Client: My target is a SnoaL-like domain-containing protein: MSEIIEATELAARRLLIDYTRDMAQSDEDPALIVDRTMTDDVVWVTNGTALTRDQLIAHAAPARKNATDGEMLIDELLVDGSRFAARCRLVAEHRKLGRVSMDWILTGEVAEDGRVRRIHQLTRST

The starting nanobody is: EVQLVESGGGLVQPGGSLTLSCAASGSTFIPYLMAWYRQAPGKKRELVAEINRDGSTKYMDSVKGRFTISRDNAKNSVYLQMNSLRAEDTAVYYCAAITIGPGLDTIRHWGQGTLVTVSS

This is the structural model for those sequences.
């Protein structure tokens, strides 16, 4: 497997598993979590809405307030050069809504430094 | 994204009954929580009843025993059966649907409201 493909897979798994866990369940400063995972110019598009770095940082507070646990399950991960596509499910206990789950389907691009610079994502509550 | 359309409001005499309906459109998923709120003139909007996806319900005290919330997940619809109506039930009734965003934040979607007037 090429070094670029291995680095892309690592970055994708770090985003899907580590980033999502740390943003929802860690005491760490969310800016540090975002900065080690994504580039400064990251664009994350979810369901047609583009989010900037500052908006991604702001998501940690409601996630930490509402979720008491959470797990990302990767059903499929495909890598082509510096790009990846994933199909996965987020499951969590939500303090107001009980057990929730969400399908994620996304594509991404990893920058030369190993951080994610672009995500295009569709989600569906299940 | 999620669009909610209420119907069934109108003028009714005290002691009468109405059924409110609300259909969610523009969505392929079933909201976790659907609810009815109401707002009387000069008052804050208040929760009347809510129903979880699993069918469990919650009612404000003043409507317990008179109002029944139900949902039909196949139609993405919620209903409010209002019996033994009183003048104090006069309000604009709003349908609400609750979903989650990618950050596990709650997203509340509102309908435009339907007027219920209870008067002789």
């Amino acid at each position: 497997m090429s070094e670029i493909i291995e680095a892309t897979e690592l970055a994708a798994r770090r985003l899907l598993i580590d980033y999502t866990r740390d943003m929802a369940q860690s005491d760490e400063d969310p800016a540090l979590i975002v900065d080690r995972t994504m580039t400064d110019d990251v664009v994350w598009v979810t369901n047609g809405t583009a989010l900037t770095r500052d908006q991604l940082i702001a998501h940690a507070a409601p996630a930490r307030k509402n979720a008491t646990d959470g797990e990302m399950l990767i059903d499929e991960l495909l890598v082509d050069g510096s790009r990846f596509a994933a199909r996965c499910r987020l499951v969590a206990e939500h303090r107001k809504l009980g057990r929730v789950s969400m399908d994620w389907i996304l594509t991404g691009e990893v920058a030369e430094d190993g951080r994610v610079r672009r995500i295009h994502q569709l989600t569906r509550s299940t | 994204e999620v669009q909610l359309v209420e119907s069934g409001g109108g003028l009714v005499q005290p002691g009468g009954s109405l059924t409110l309906s609300c259909a969610a459109s523009g969505s392929t998923f079933i909201p976790y929580l659907m609810a009815w709120y109401r707002q009387a003139p000069g008052k804050k909007r208040e929760l009347v009843a809510e129903i979880n996806r699993d069918g469990s319900t919650k009612y404000m005290d003043s409507v317990k025993g008179r109002f029944t919330i139900s949902r039909d997940n196949a139609k993405n619809s919620v209903y409010l059966q209002m019996n033994s109506l009183r003048a104090e039930d006069t309000a604009v009734y709003y349908c609400a649907a609750i979903t989650i965003g990618p950050g596990l934040d709650t997203i509340r979607h509102w309908g435009q409201g339907t007027l219920v007037t209870v008067s002789s």

Consultant: The structures here are computed rather than measured, so read every effect on binding as a prediction.

Client: Is R to T at binder position 53, numbering sequentially along each chain, something I'd regret ordering?

Consultant: Probably; predicted binding gets worse. R53, in CDR2, hydrogen-bonds to the backbone of target T126. Threonine is presumably too short to reach, though the variant has no reliable pose to confirm that. The starting sequence remains the template, the best design so far, on which each step builds.

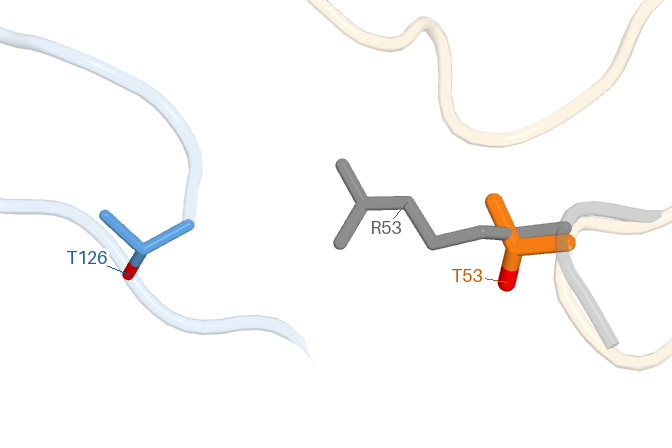
R to T at position 53, laid onto the template's pose near target T126, with the old side chain gray, the new one orange and the target's residues blue. In every panel, a dashed line is a polar contact in that particular model; the text goes by what most predictions agree on, which may be fewer bonds.

Client: I to Y at position 98: keep or toss?

Consultant: Keep; modelled binding improves. In CDR3, I98 rests against target L97, whereas tyrosine reaches both K96 and L97. Its broad ring plausibly suits the leucine and the hydrocarbon stretch of the lysine. Binder F29 also picks up target T126. Y98 enters the template.

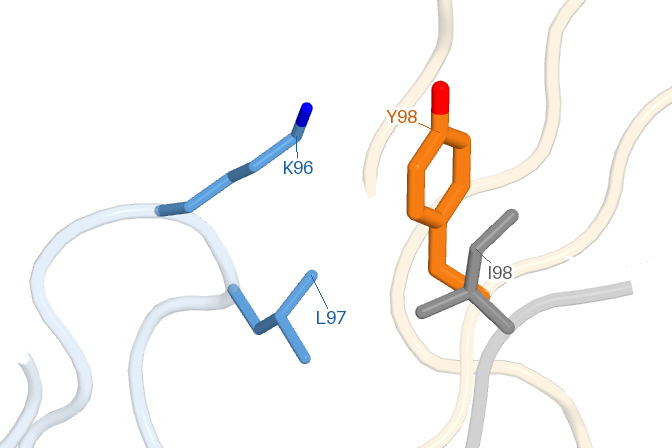
I to Y at position 98, with target K96 and L97.

Client: Does binding get worse or better with Y to F at position 32, N to P at 52 and G to L at 103?

Consultant: Most likely neither, by prediction, so the template stands. F32 still lies against target L97, V100 and S125 but, lacking the hydroxyl, loses the hydrogen bond to the S101 backbone. P52 gives up a glancing contact with target K96 and L97. L103 trades a backbone hydrogen bond with target A63 for packing against H59, and binder L104 gains target L90. Gains and losses may cancel, but these replacements can't be judged separately.

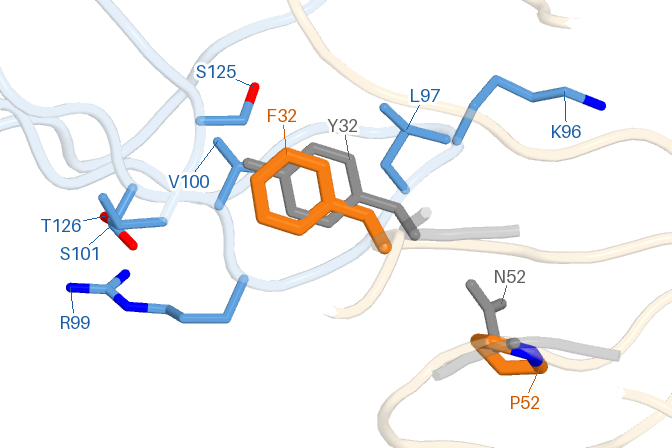
Y to F at position 32 and N to P at 52, with target residues including K96, L97, V100, S101 and S125.

Client: For my report, what is the expected effect of I to L at position 100?

Consultant: Expected to have essentially no effect. Both side chains cover target V100 and M102, a greasy patch that seems to accept either isomer. Leucine adds target L97 but drops a backbone hydrogen bond to S125, while binder F29 and Y98 lose target T126 and L97, respectively. The template keeps I100.

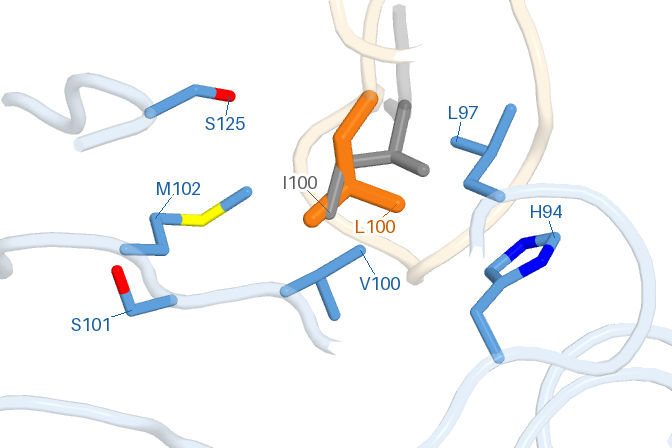
I to L at position 100, with target residues including L97, V100, M102 and S125.

Client: How is the thermodynamic favourability of binding affected by R to K at position 53?

Consultant: It is predicted to go down. Lysine keeps the positive charge but loses the bond to the target's T126 backbone and finds no lasting partner. Binder L104 gains target L90, which doesn't compensate. With threonine also worse, I infer that arginine's reach and branched hydrogen-bonding tip matter more than charge alone. R53 stays.

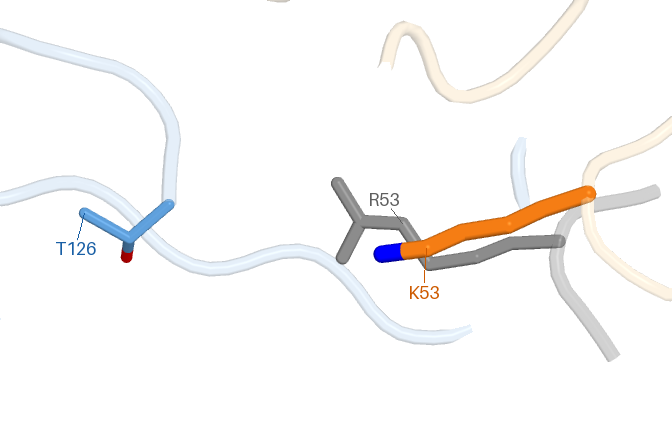
R to K at position 53, with target T126.

Client: Would I regret ordering T to Q at position 99?

Consultant: Not really; computed binding is about unchanged. Threonine only grazes target L97, and the longer glutamine only grazes L97 and S125, so this position looks peripheral. Binder L104 again gains target L90. The template retains T99.

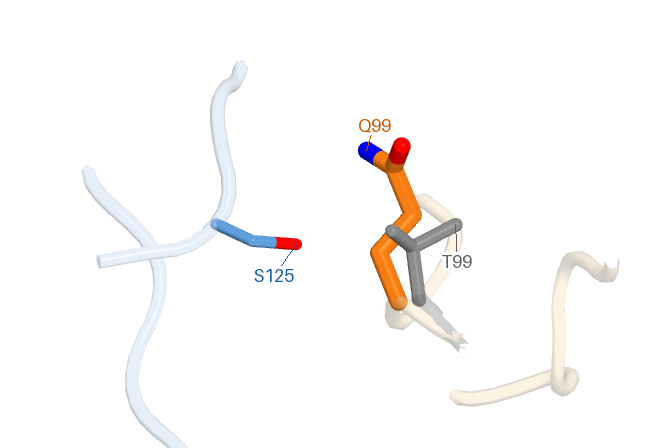
T to Q at position 99, with target S125.

Client: G to Y at position 103: keep or toss?

Consultant: Either; predicted binding is much the same. Glycine's backbone hydrogen-bonds to that of target A63. Tyrosine instead bonds to target W44 and leans on H59, while binder L104 reaches target L90. The new contacts may merely repay the lost bond. The template keeps glycine.

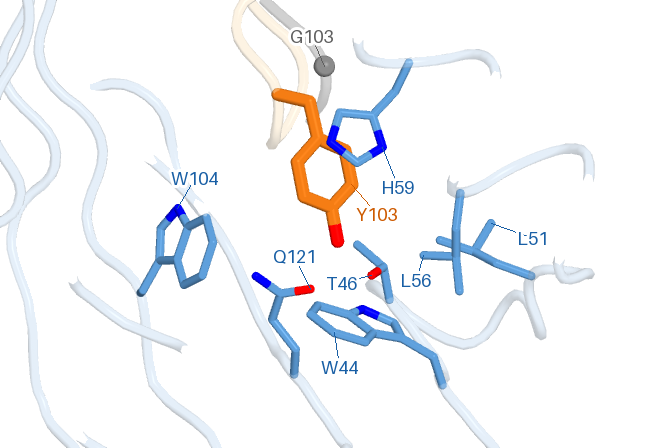
G to Y at position 103, with target residues including W44 and H59.

Client: Is binding worse or better with I to L at position 100, L to M at 104 and T to A at 106?

Consultant: Better, the predictions say, and all three enter the template. L100 holds target V100 and M102 without the backbone bond to S125. M104 keeps leucine's packing against target A63 and backbone bonds to N66 and H94, and adds packing against A67 and H94. A106 exchanges a hydrogen bond to target H94 for contact with L97, and binder P102 moves from target T46 to H59. Flexible methionine may fit this surface more closely, but this step doesn't isolate it.

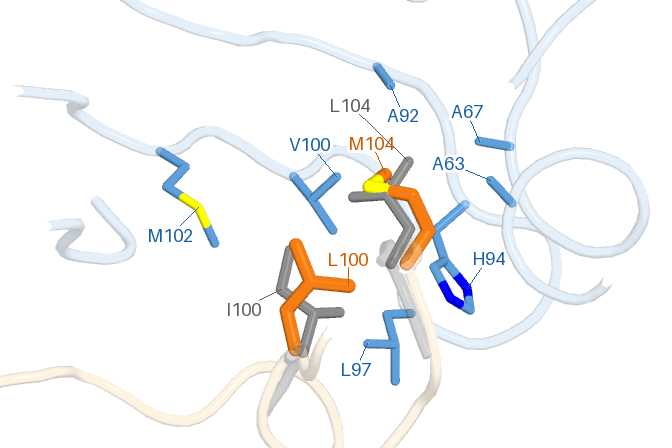
L to M at position 104 and I to L at 100, with target residues including A63, A67, H94, V100 and M102.

Client: In short, what is the expected effect of A to T at position 106?

Consultant: Expected to enhance binding, so threonine returns to the template. Alanine meets only target L97, while the larger threonine meets K96 too. Binder L100 gains target L97 as Y98 lets go of it, and M104 gains target L90 and V100. The previous step's gain therefore seems to come despite alanine. Since L100 alone is neutral, that points to M104, possibly in partnership with L100.

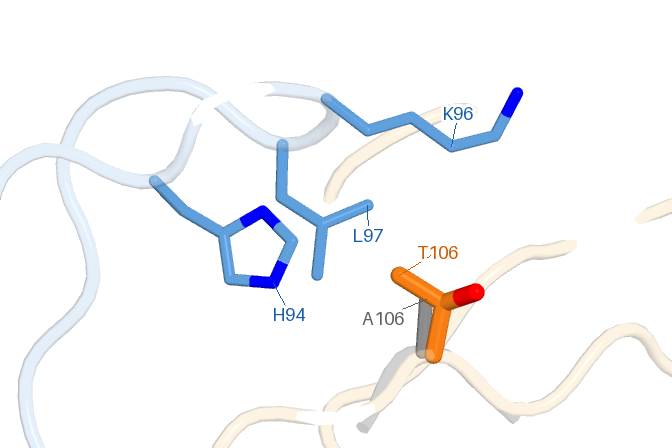
A to T at position 106, with target H94, K96 and L97.

Client: How does D to N at position 105 affect the favourability of binding?

Consultant: It is predicted to be about unaffected. These similarly shaped residues both sit against target P62, suggesting the negative charge matters little. Binder M104 adds packing against target H94 without evident benefit. D105 remains.

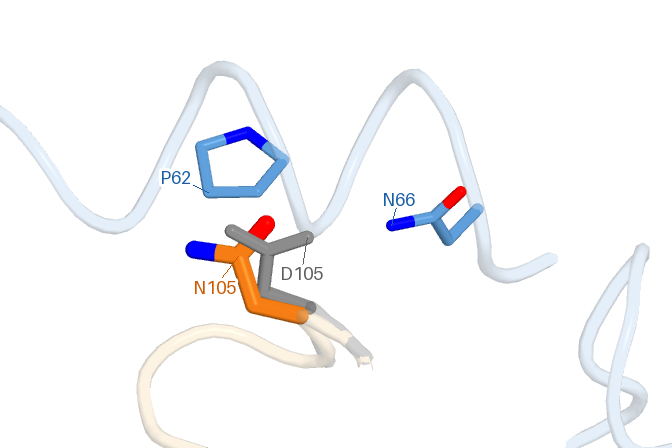
D to N at position 105, with target P62 and N66.

Client: Is Y to L at position 32 a replacement I'd regret?

Consultant: Very probably; predicted binding gets far worse. In CDR1, Y32 spans target L97, V100 and S125 and bonds to the S101 backbone. The leucine variant can't be placed with confidence. As phenylalanine is tolerated in the earlier combination, I suspect the flat ring matters more than the hydroxyl. Y32 stays.

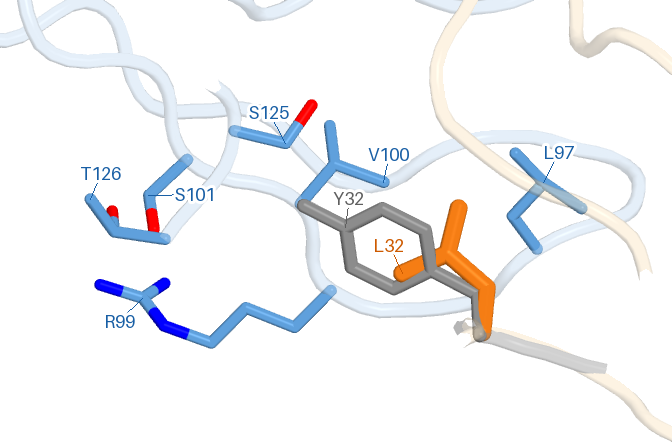
Y to L at position 32, laid onto the template's pose, with target residues including L97, V100, S101 and S125.

Client: Y to R at position 98, T to V at 99 and L to N at 100: keep or toss?

Consultant: Toss; modelled binding worsens sharply. In the template, Y98 lies along target K96, T99 brushes L97, and L100 covers L97, V100 and M102. No trustworthy pose emerges for the variant. Arginine beside a lysine could be repelled, and polar asparagine is a poor match for a greasy patch, but the blame can't be assigned to one replacement.

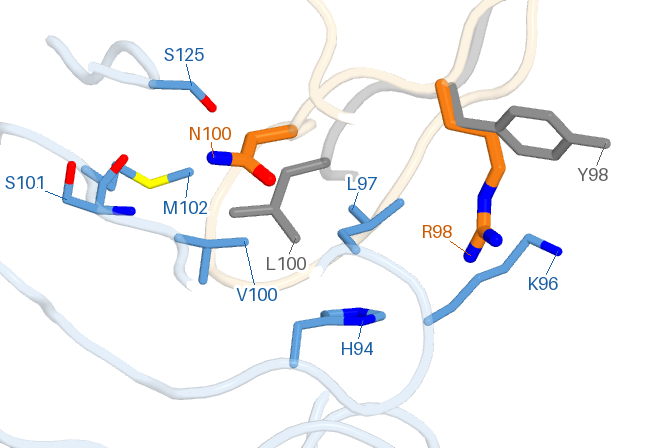
L to N at position 100 and Y to R at 98, laid onto the template's pose, with target residues including K96, L97, V100 and M102.

Client: Does binding get worse or better with Y to E at position 32?

Consultant: Worse, by prediction. Glutamate touches target L97 and hydrogen-bonds to S125, but loses V100 and S101, and the pose shifts. Binder E50 forms a salt bridge with target K96, F29 moves from target S125 to N47, and L100 gains target T123. Meanwhile R53 and Y98 lose target T126 and K96, respectively. The ring apparently helps seat the whole binder, and the template keeps it.

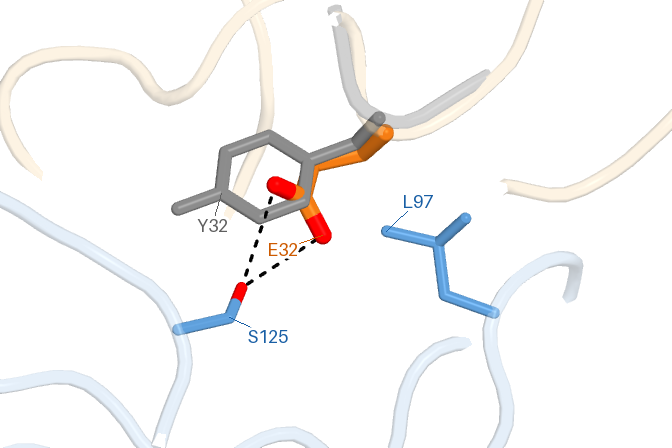
Y to E at position 32, with the old binder laid onto the new pose beside target L97 and S125.

Client: What effect should I report for L to W at position 100?

Consultant: Expected to diminish binding greatly. Leucine fits against target L97, V100 and M102, whereas the tryptophan variant has no dependable pose. Both are hydrophobic, so the likeliest trouble is the bulk of the double ring. L100 stays.

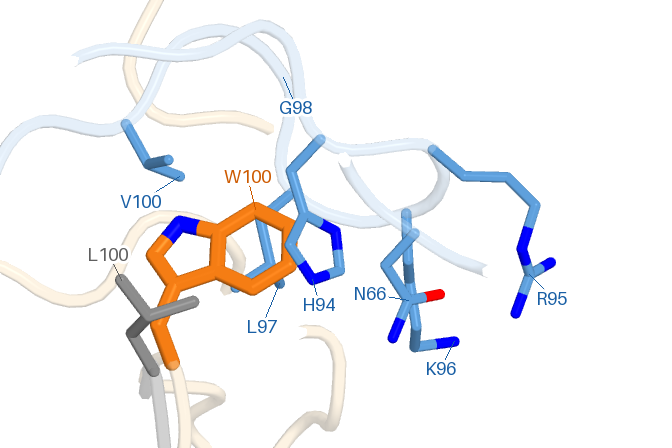
L to W at position 100, laid onto the template's pose, with target residues including H94, L97 and V100.

Client: How is the favourability of binding affected by F to N at position 29, R to L at 53 and M to Y at 104?

Consultant: It is computed to go down steeply, so the template stands. The replacements disturb F29's contact with target S125, R53's bond to T126, and M104's seat among target A63, A67, L90 and V100. The new arrangement is too uncertain to read. Leucine's side chain can't hydrogen-bond, asparagine offers less surface than phenylalanine, and tyrosine may crowd methionine's site; any of these could contribute.

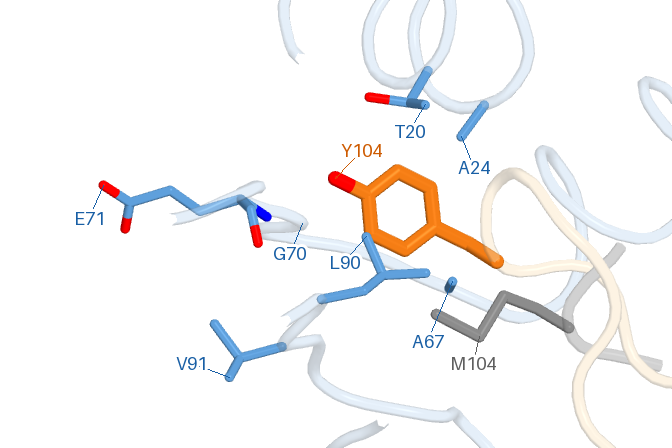
M to Y at position 104, with target residues including A67 and L90.

Client: Would I regret L to V at position 33, L to F at 100 and D to E at 105?

Consultant: Probably; predicted binding gets worse. V33 touches target L97 in place of K96, F100 adds target S125 to leucine's contacts, and E105 stays against target P62. However, binder Y98 loses target K96, and M104 loses target L90 and V100 while gaining H94. The larger ring may nudge CDR3 out of place, though the other replacements could share the blame. None is carried forward.

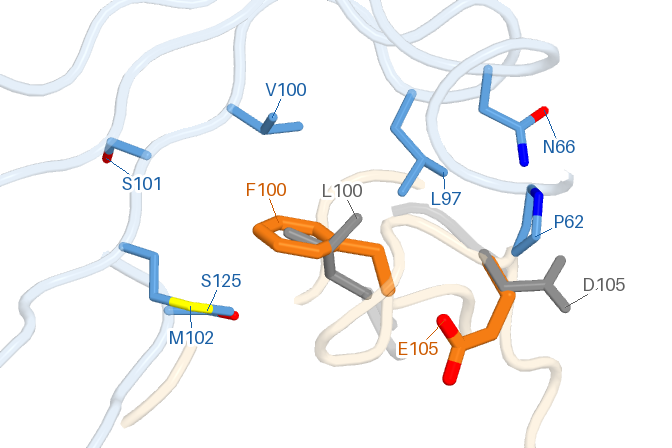
L to F at position 100 and D to E at 105, with target residues including P62, L97, V100, M102 and S125.

Client: G to F at position 103: keep or toss?

Consultant: Toss; modelled binding worsens. Phenylalanine reaches target L51 and H59 but forfeits the backbone bond with A63. Binder P102 slides from target H59 to T46, and M104 loses target L90 and V100. Tyrosine, and leucine in combination, are tolerated here on the earlier template with L104, so bulk may cost more once it disturbs M104's fit.

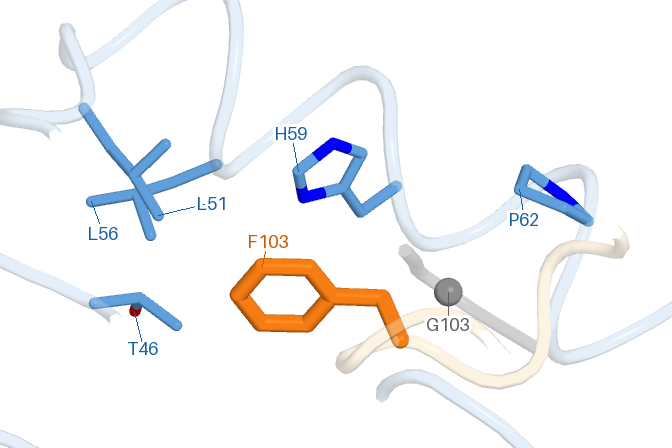
G to F at position 103, with target residues including T46, L51 and H59.

Client: Which design ranks highest overall?

Consultant: The template carrying I to Y at position 98, I to L at 100 and L to M at 104: EVQLVESGGGLVQPGGSLTLSCAASGSTFIPYLMAWYRQAPGKKRELVAEINRDGSTKYMDSVKGRFTISRDNAKNSVYLQMNSLRAEDTAVYYCAAYTLGPGMDTIRHWGQGTLVTVSS

Its predicted binding is far better than the starting design's, with moderate confidence in the modelled interface.

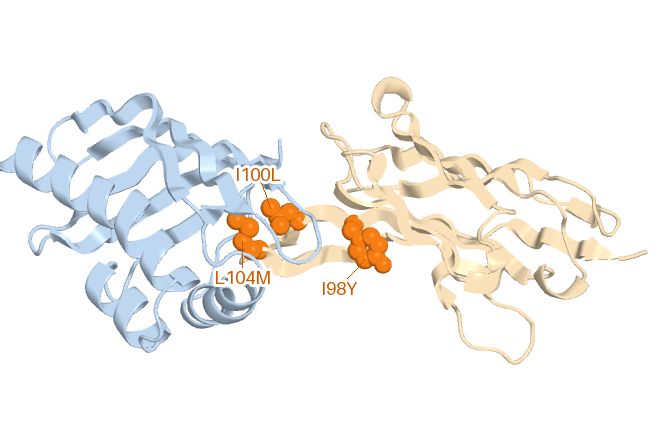
The whole final complex, with the target pale blue, the binder pale orange and the side chains that differ from the start as orange spheres.

Client: So what does this target want from a binder?

Consultant: The predictions favour closely fitted hydrophobic packing from CDR3: tyrosine at 98 against target K96, a medium aliphatic residue at 100 over target V100 and M102, and probably methionine at 104 among target A63, A67 and L90, with its backbone bonded to N66 and H94. Threonine beats alanine at 106, and glycine at 103 preserves the backbone bond to target A63. Outside CDR3, they favour an aromatic ring at 32, against target L97, V100 and S125, and arginine at 53 to reach the target's T126 backbone.

Binder positions 99 and 105 appear to tolerate modest polar replacements. The predictions argue against losing the ring at 32, replacing R53 even with lysine, putting tryptophan at 100, or placing phenylalanine at 103 beside M104. Asparagine and phenylalanine at 100 are also suspect, though each appears only in combination.